Biochemist: The target is dihydrodipicolinate reductase from Rhodobacterales, possibly just one domain of it. The site mixes aromatic and aliphatic side chains with exposed backbone. How does an antibody cover the greasy parts while satisfying the polar ones?

Target: MRLTVFLLLSFSFSLARAESTLTGEAFDAFTKGHTLYYSQNGTIYGAESYFDNARVRWSFLDGNCIFGQWYQEGELICFDYGSDLAVQCWRFFKGENGLVAQFDGDDDSVPLYEAFRAPSPLECPGPDVGV

Starting Fv: VH: QVQLVQSGAEVRKPGASVKVSCKASGDTSTVIIFSWVRQAPGQGLEWMGGIFPKVQAANYAQAFQGRVTITANESTSTAYMELSSLRSEDTAIYYCARNVGKTVHLGYWGAGTLVTVSS VL: DIQMTQSPSTLSASIGDRVTITCRASEGINNGLAWYQQKPGKAPKLLIYKASTLQSGAPSRFSGSGSGTDFTLTISSLQPDDFATYYCQQYFNPPWTFGGGTKLEIK

The two are predicted to dock like this:
Amino acid sequence: MRLTVFLLLSFSFSLARAESTLTGEAFDAFTKGHTLYYSQNGTIYGAESYFDNARVRWSFLDGNCIFGQWYQEGELICFDYGSDLAVQCWRFFKGENGLVAQFDGDDDSVPLYEAFRAPSPLECPGPDVGV
Amino acid sequence: QVQLVQSGAEVRKPGASVKVSCKASGDTSTVIIFSWVRQAPGQGLEWMGGIFPKVQAANYAQAFQGRVTITANESTSTAYMELSSLRSEDTAIYYCARNVGKTVHLGYWGAGTLVTVSS
Amino acid sequence: DIQMTQSPSTLSASIGDRVTITCRASEGINNGLAWYQQKPGKAPKLLIYKASTLQSGAPSRFSGSGSGTDFTLTISSLQPDDFATYYCQQYFNPPWTFGGGTKLEIK
């Protein structure tokens, strides 16, 4: 009886899944040749430059940058930055004014939102905006 | 104290362009982001877009994409907004505003620039 | 776009009244909400950010509450200086949209 009411509410939550994750091909087309500056809850978080062949350059905007590559793993876009970071996988969605990224390791984390984009790649060492 | 000084009022005919400037002074922040917000007579506030001058990164509200260009000169702490193909409904006060800290909410505002579009 | 619906659009109140203004987001915005006050002929002025944090220099009679989709601005005891138009704005998900405004008028 209460389970039946919950099942109806659960099916209502299925409408949120109408936001399809980007495939690797779509992600590449939307990001390649740009640098995306992400915010989290309205706070500037970090930036990533996207190059040919799935190459990336990331900065936490603390005066440092790191290099890596992305690849598609199912519906996830995963980032490998080499020896000092575990591989990080994200679900990407296309919002009205840019990308939305949801971290796979914690479904309750606040998404990253593309706040700005630039045509120029990050210069390393990366920008320092006080972390 | 952060102060935003905007350029003076403008009058234009339909089909023309207008460019408004906004100079920030007294600012020691490491994250300086300008936004442009317009307000038509008797209407509410509308975010048009913004720019992060240090890294020359911008974003535009979709309603203005293709007609608005936001640029900045980091060394002079000056942002610019150019609106093209003006129509009478573009008559409005155009505000520049600036973020607080590392967040994008708008803590500092210019006095506004009236742009009048009339034939 | 996240749509921000303010209510009421116009509110009449007397000096000393407790006033509440509401703002509803079409999607969850966590606490990424700001409140602004605008007087005629003047630029908007930030009152509250992060839904409930009072901006430095704003009067303590202003308070904000809410998270997710439903937010409230409260003026505990209305003063003559408070007659203005109030706007909410979400800054969680671009574009950073404003509510339609609430004009607070003297009764």

Structural biologist: All the structures and outcomes here are computed predictions, not measurements. Numbering is sequential along each chain; antibody residues carry VH or VL, and the rest are the target's. Initially, VH CDR2 covers Tyr37 and Phe116, CDR3 runs along Gly42 to Ile44, and VL CDR3 meets Tyr113. Each variant is compared with the template, the best design so far.

Biochemist: What does VH F52Y/VL N93T do?

Structural biologist: Predicted binding is reduced. VH Tyr52 keeps Tyr37 and Phe116 but loses Val129, and neighbouring hydrogen bonds to the Asp128 and Val129 backbone disappear. VL Thr93 still meets Tyr113. The added hydroxyl may suit this hydrophobic spot poorly, but neither mutation is isolated.

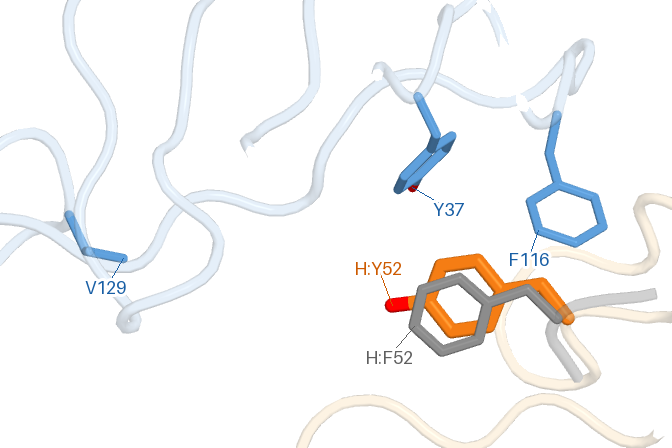
VH F52Y beside Tyr37, Phe116 and Val129, with the old side chain gray, the new one orange and target residues blue. The close-ups each come from a single predicted structure, whose polar contacts are dashed; only those that persist from model to model count as bonds in the text.

Biochemist: And VH T30S/G50L with VL P95S?

Structural biologist: Predicted affinity decreases sharply, and no reliable pose emerges. In the template, VH Thr30 holds Val129, VH Gly50 grazes Phe116 and VL Pro95 rests on Asn97. Leucine might crowd the glycine's space, or losing proline might loosen the loop.

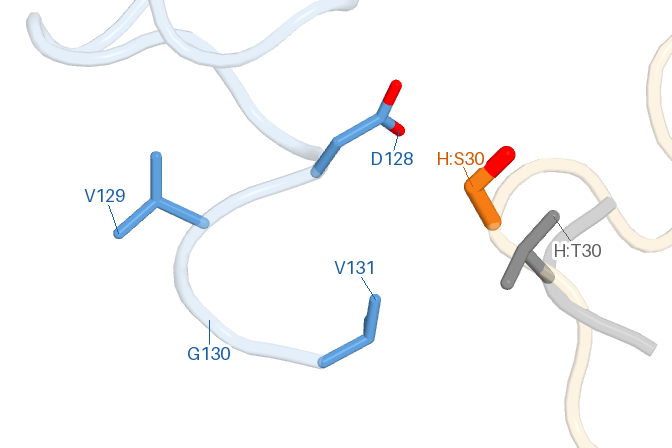
VH T30S with target residues Asp128 to Val131.

Biochemist: What about VL F92W/N93D?

Structural biologist: The pair is predicted to destabilize the complex severely. VL Phe92 had fitted against Asn41, Val110 and Tyr113, and VL Asn93 against Tyr113. Extra bulk or a new charge could be responsible, but the pose is too uncertain to tell.

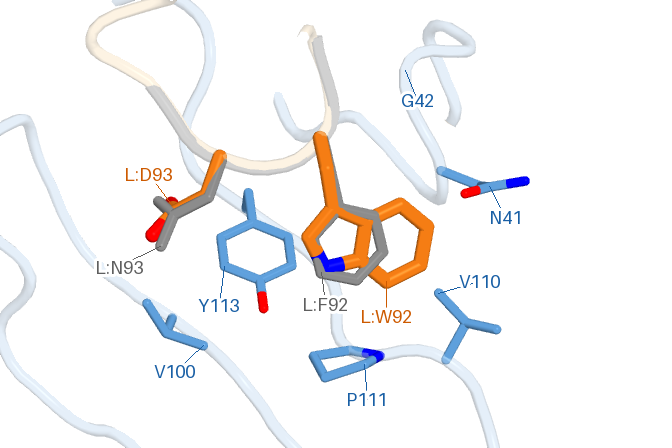
VL F92W/N93D laid onto the earlier pose, near Asn41, Val110 and Tyr113.

Biochemist: How does VH G50S/K54R fare?

Structural biologist: It is expected to be a much weaker binder, again without a dependable pose. VH Lys54 had bonded to the Asp128 backbone, and arginine preserves its charge, so I tentatively suspect the replacement of VH Gly50 beside Phe116.

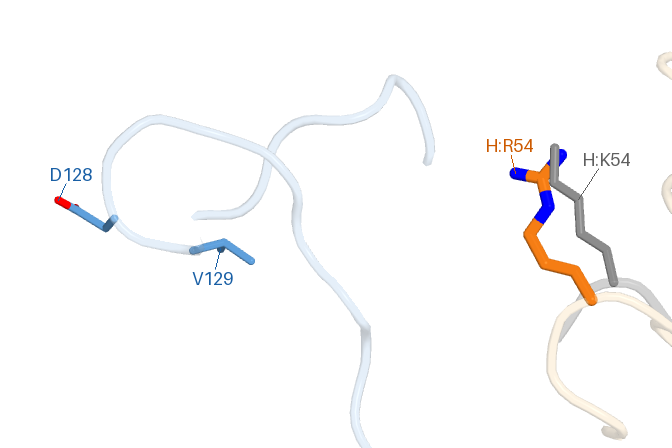
VH K54R near Asp128 and Val129.

Biochemist: Take VH T103N with VL F92L/P95H.

Structural biologist: Predicted binding is greatly reduced. VH Asn103 trades packing on Gly42 and Thr43 for a hydrogen bond to Thr43. VL Leu92 loses Val110, while VL His95 keeps Asn97. The Asp128 and Val129 contacts go, but others appear, so the contacts don't explain a drop this large.

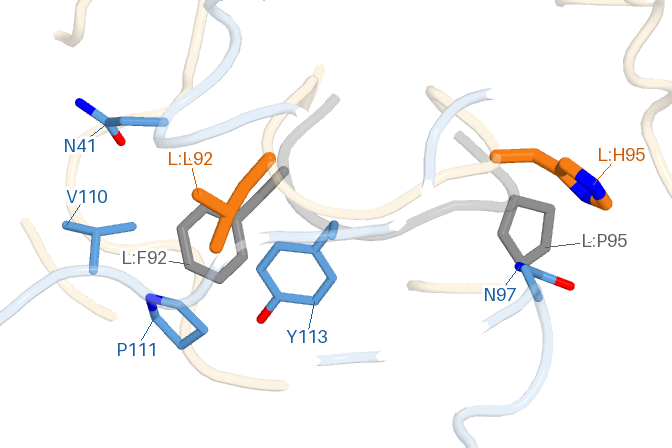
VL F92L/P95H among Asn41, Asn97, Val110 and Tyr113.

Biochemist: And VL F92L/P94A?

Structural biologist: Predicted binding is essentially unchanged, although the pose shifts. Both VL residues leave Tyr113 and form backbone hydrogen bonds with Arg117, and VL Ala94 touches Ala118. These may offset the lost contacts, including Asp128 and Val129. The starting design remains the template.

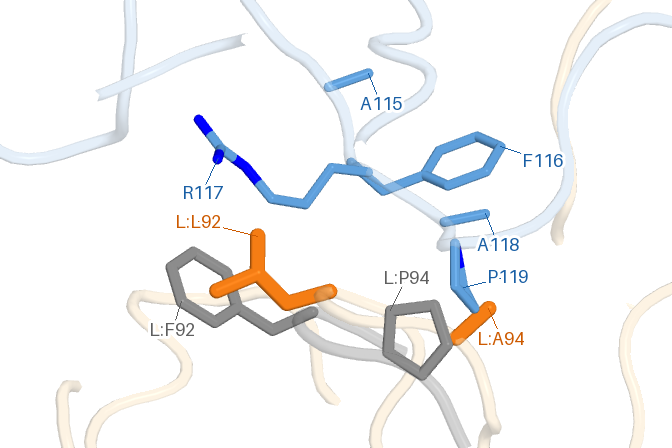
VL F92L/P94A near Phe116, Arg117 and Ala118, with the old binder laid onto the new pose.

Biochemist: What happens with VH V55Q and VL N30L/P94N?

Structural biologist: The combination is predicted to be very harmful, and its placement is unreliable. It alters three packing contacts: VH Val55 on Tyr37, VL Asn30 on Asn41 and VL Pro94 on Tyr113. Polar amides may be poor replacements against those two rings.

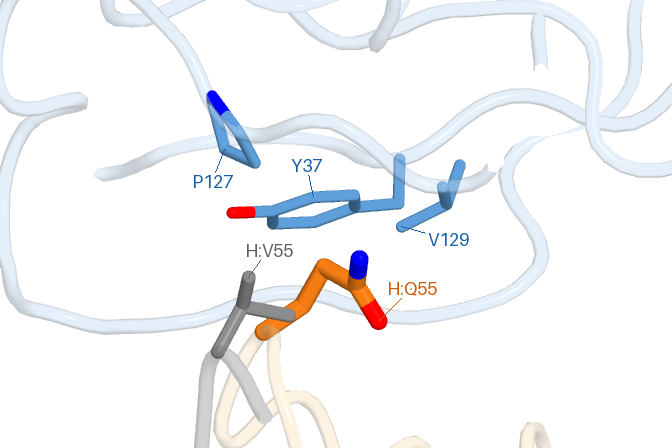
VH V55Q laid onto the earlier pose, near Tyr37, Pro127 and Val129.

Biochemist: How about VH A58E with VL Y91H/N93Y?

Structural biologist: Predicted affinity decreases. VL His91 replaces packing on Gly42 with hydrogen bonds to Asn41 and Gly42. VL Tyr93 keeps Tyr113, and VH Glu58 keeps the backbone bond with Arg117. However, VH Tyr60 loses Asn97 and VL Pro94 loses Tyr113. New hydrogen bonds may not repay the cost of shedding water.

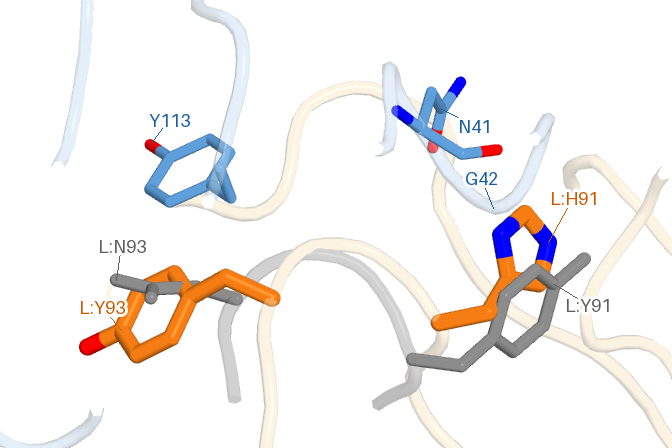
VL Y91H/N93Y beside Asn41, Gly42 and Tyr113.

Biochemist: What of VH V55Y/VL F92Y?

Structural biologist: Predicted binding is improved, and this becomes the template. VH Tyr55 keeps valine's contact with Tyr37 and also reaches Leu61. VL Tyr92 retains Asn41, Val110 and Tyr113, while VH Val104 gains Ile44. Broader hydrophobic coverage plausibly helps. The Asp128 and Val129 contacts vanish here too, so they appear dispensable.

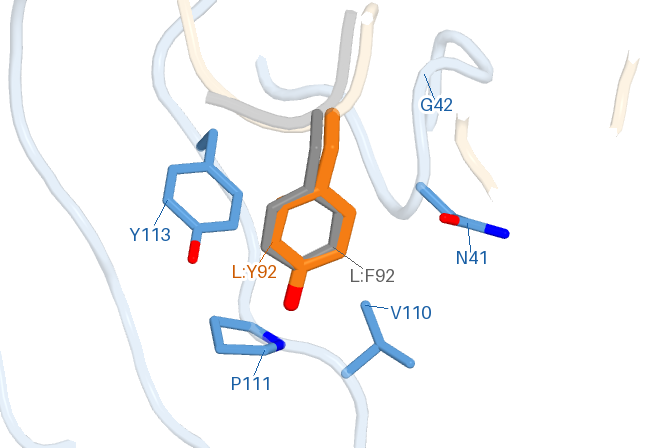
VL F92Y against Asn41, Val110 and Tyr113.

Biochemist: And VH F52L/V104L?

Structural biologist: Predicted affinity increases, so both mutations enter the template. VH Leu52 keeps Tyr37 but gives up Leu61 and Phe116. VH Leu104 preserves valine's backbone bond with Gly42 and its packing on Gly42 and Ile44. VH Tyr55 moves from Leu61 to Leu122 and Glu123. The leucines may fit more snugly, though the contacts offer no clear explanation.

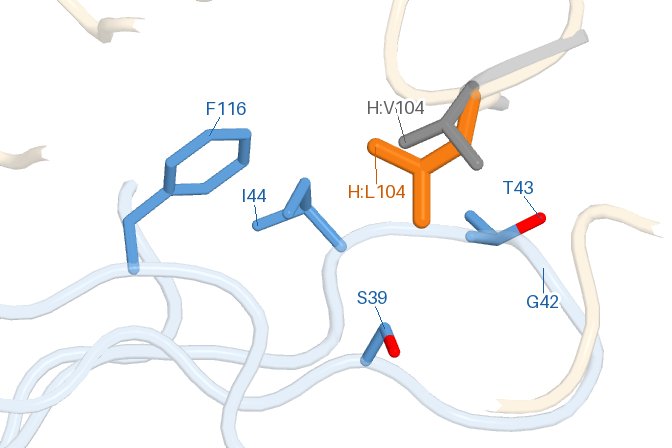
VH V104L near Gly42, Ile44 and Phe116.

Biochemist: What does VH G50P/A58E give?

Structural biologist: A variant expected to be a weaker binder. VH Pro50 presses on Phe116, which glycine only brushed, and VH Tyr55 stops packing on Glu123. VH Glu58 keeps the backbone bond but gains no salt bridge with Arg117. Proline may strain the strand, or the charge may go uncompensated.

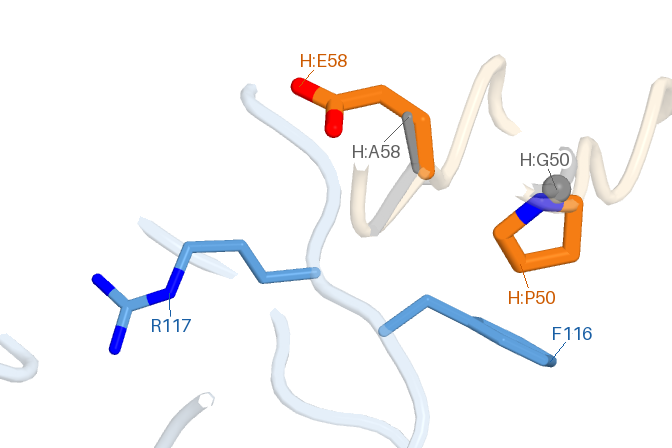
VH G50P/A58E beside Phe116 and Arg117.

Biochemist: Consider VH V31F/A58T/K102R.

Structural biologist: These are predicted to stabilize the complex, and all are carried forward. VH Phe31 settles onto Ile44 and Leu61, which valine scarcely reached. VH Arg102 keeps lysine's bonds to the Ile44 and Phe60 backbone, adding another to Ile44 and one to Leu61; guanidinium is well suited to engaging several carbonyls. VH Thr58 keeps the Arg117 bond. VH Leu52 picks up Phe116, and VH Tyr55 returns to Leu61. The credit cannot be divided.

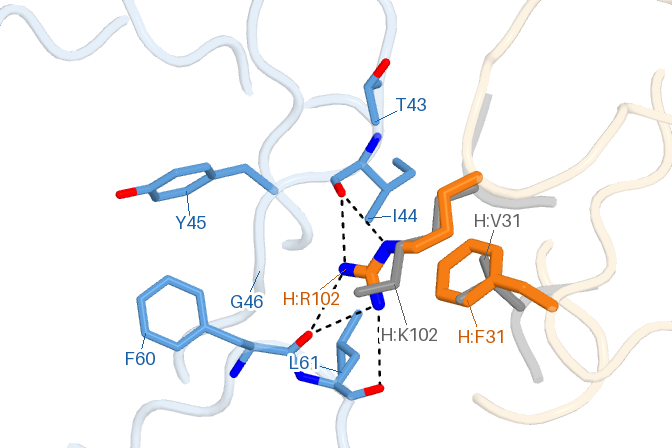
VH V31F/K102R around Ile44, Phe60 and Leu61.

Biochemist: And VH F31Y/G50E?

Structural biologist: Predicted binding is strongly reduced. VH Tyr31 bonds to the Leu61 backbone but loses Ile44. VH Glu50 pushes against Phe116, VL Trp96 loses that ring, and VH Ala57 shifts onto it from Arg117 and Ala118. Burying a carboxylate there is probably costly. All four replacements of VH Gly50 accompany predicted losses, though none occurs alone.

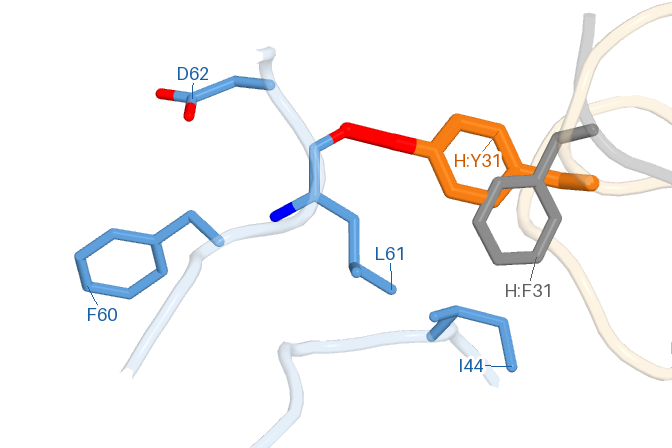
VH F31Y near Ile44, Phe60 and Leu61.

Biochemist: What about VH Q56E with VL G32A/N93P?

Structural biologist: They are predicted to be harmless, with no clear gain, so the template stands. VH Glu56, like glutamine, only skims Arg117 to Pro119. VL Ala32 just begins to touch Asn41 and Gly42, and VL Pro93 keeps Tyr113.

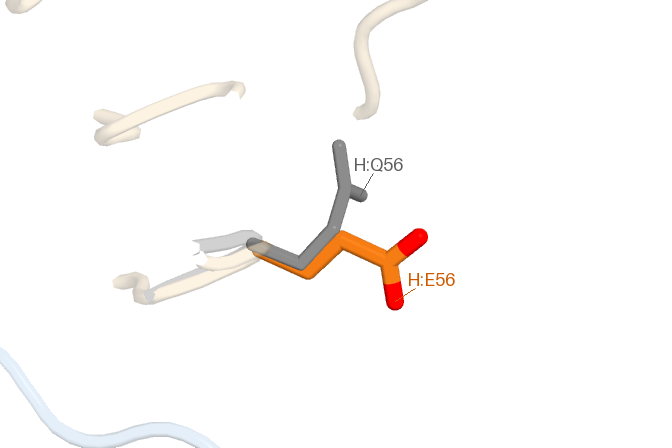
VH Q56E, with no target residue close enough to be drawn.

Biochemist: How does VH T30K/I33V/K54R compare?

Structural biologist: Predicted binding is about the same, and the mutations are not kept. VH positions 30 and 54 have no stable target contact before or after. The shorter VH Val33 keeps Phe116 but loses Ile44, perhaps compensated by VH Arg102 now packing there.

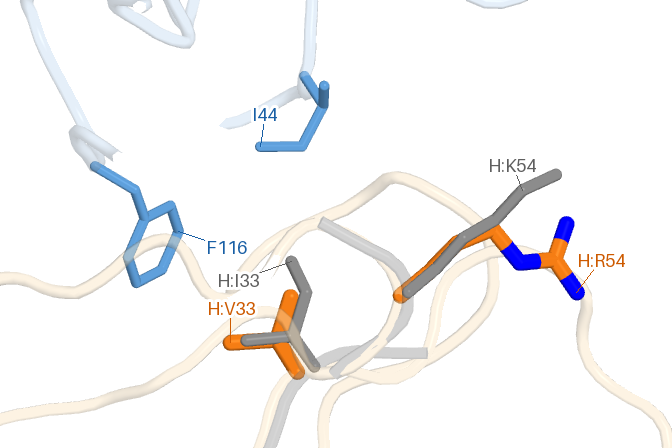
VH I33V/K54R, with Ile44 and Phe116.

Biochemist: And VH I33L/A57P?

Structural biologist: Predicted affinity decreases. VH Leu33 also keeps Phe116 and loses Ile44. VH Pro57 adds Phe116 to alanine's contacts with Tyr37, Arg117 and Ala118, but VH Tyr55 comes off both Tyr37 and Leu61. Proline may reshape CDR2 enough to displace it.

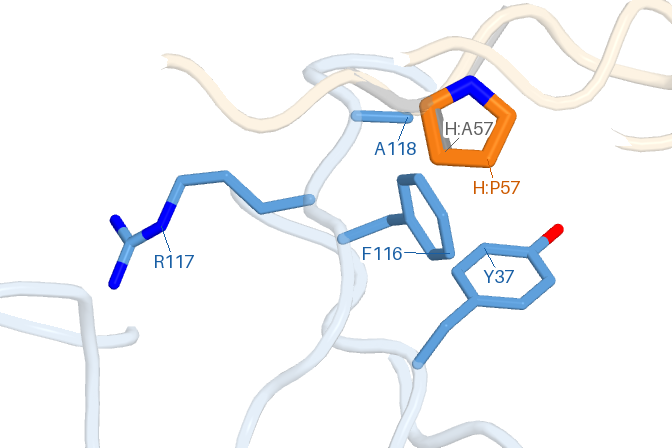
VH A57P among Tyr37, Phe116, Arg117 and Ala118.

Biochemist: Which design comes out best overall?

Structural biologist: The one carrying VH V31F/F52L/V55Y/A58T/K102R/V104L and VL F92Y. It is expected to be a much stronger binder than the start, and its interface is modelled with confidence.

Final Fv: VH: QVQLVQSGAEVRKPGASVKVSCKASGDTSTFIIFSWVRQAPGQGLEWMGGILPKYQATNYAQAFQGRVTITANESTSTAYMELSSLRSEDTAIYYCARNVGRTLHLGYWGAGTLVTVSS VL: DIQMTQSPSTLSASIGDRVTITCRASEGINNGLAWYQQKPGKAPKLLIYKASTLQSGAPSRFSGSGSGTDFTLTISSLQPDDFATYYCQQYYNPPWTFGGGTKLEIK

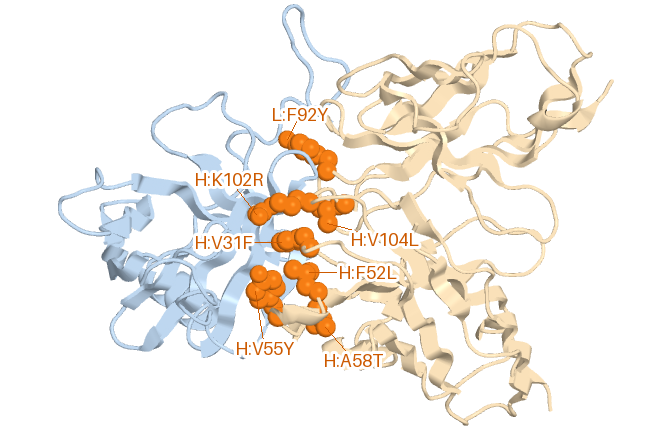
The final complex, with the target pale blue, the binder pale orange and side chains that differ from the start as orange spheres.

Biochemist: So what does this target want?

Structural biologist: The predictions favor hydrophobic coverage of Tyr37, Ile44, Leu61 and Phe116, using aromatics at VH 31 and 55, aliphatic side chains at VH 33, 52 and 104, and VL Trp96. They favor VL Tyr92 against Asn41, Val110 and Tyr113. Hydrogen bonds go largely to the target's backbone: VH Arg102 reaches Ile44, Phe60 and Leu61, while the main chains of VH 104 and 58 pair with Gly42 and Arg117. VH Asn59 and Tyr60 hold Asn97.

They disfavor replacing VH Gly50, introducing glutamate at VH 58, or dislodging VH Tyr55 from Tyr37, and they give little reason to preserve the Asp128 and Val129 contacts. Since every variant combines mutations, each single-position preference remains an inference.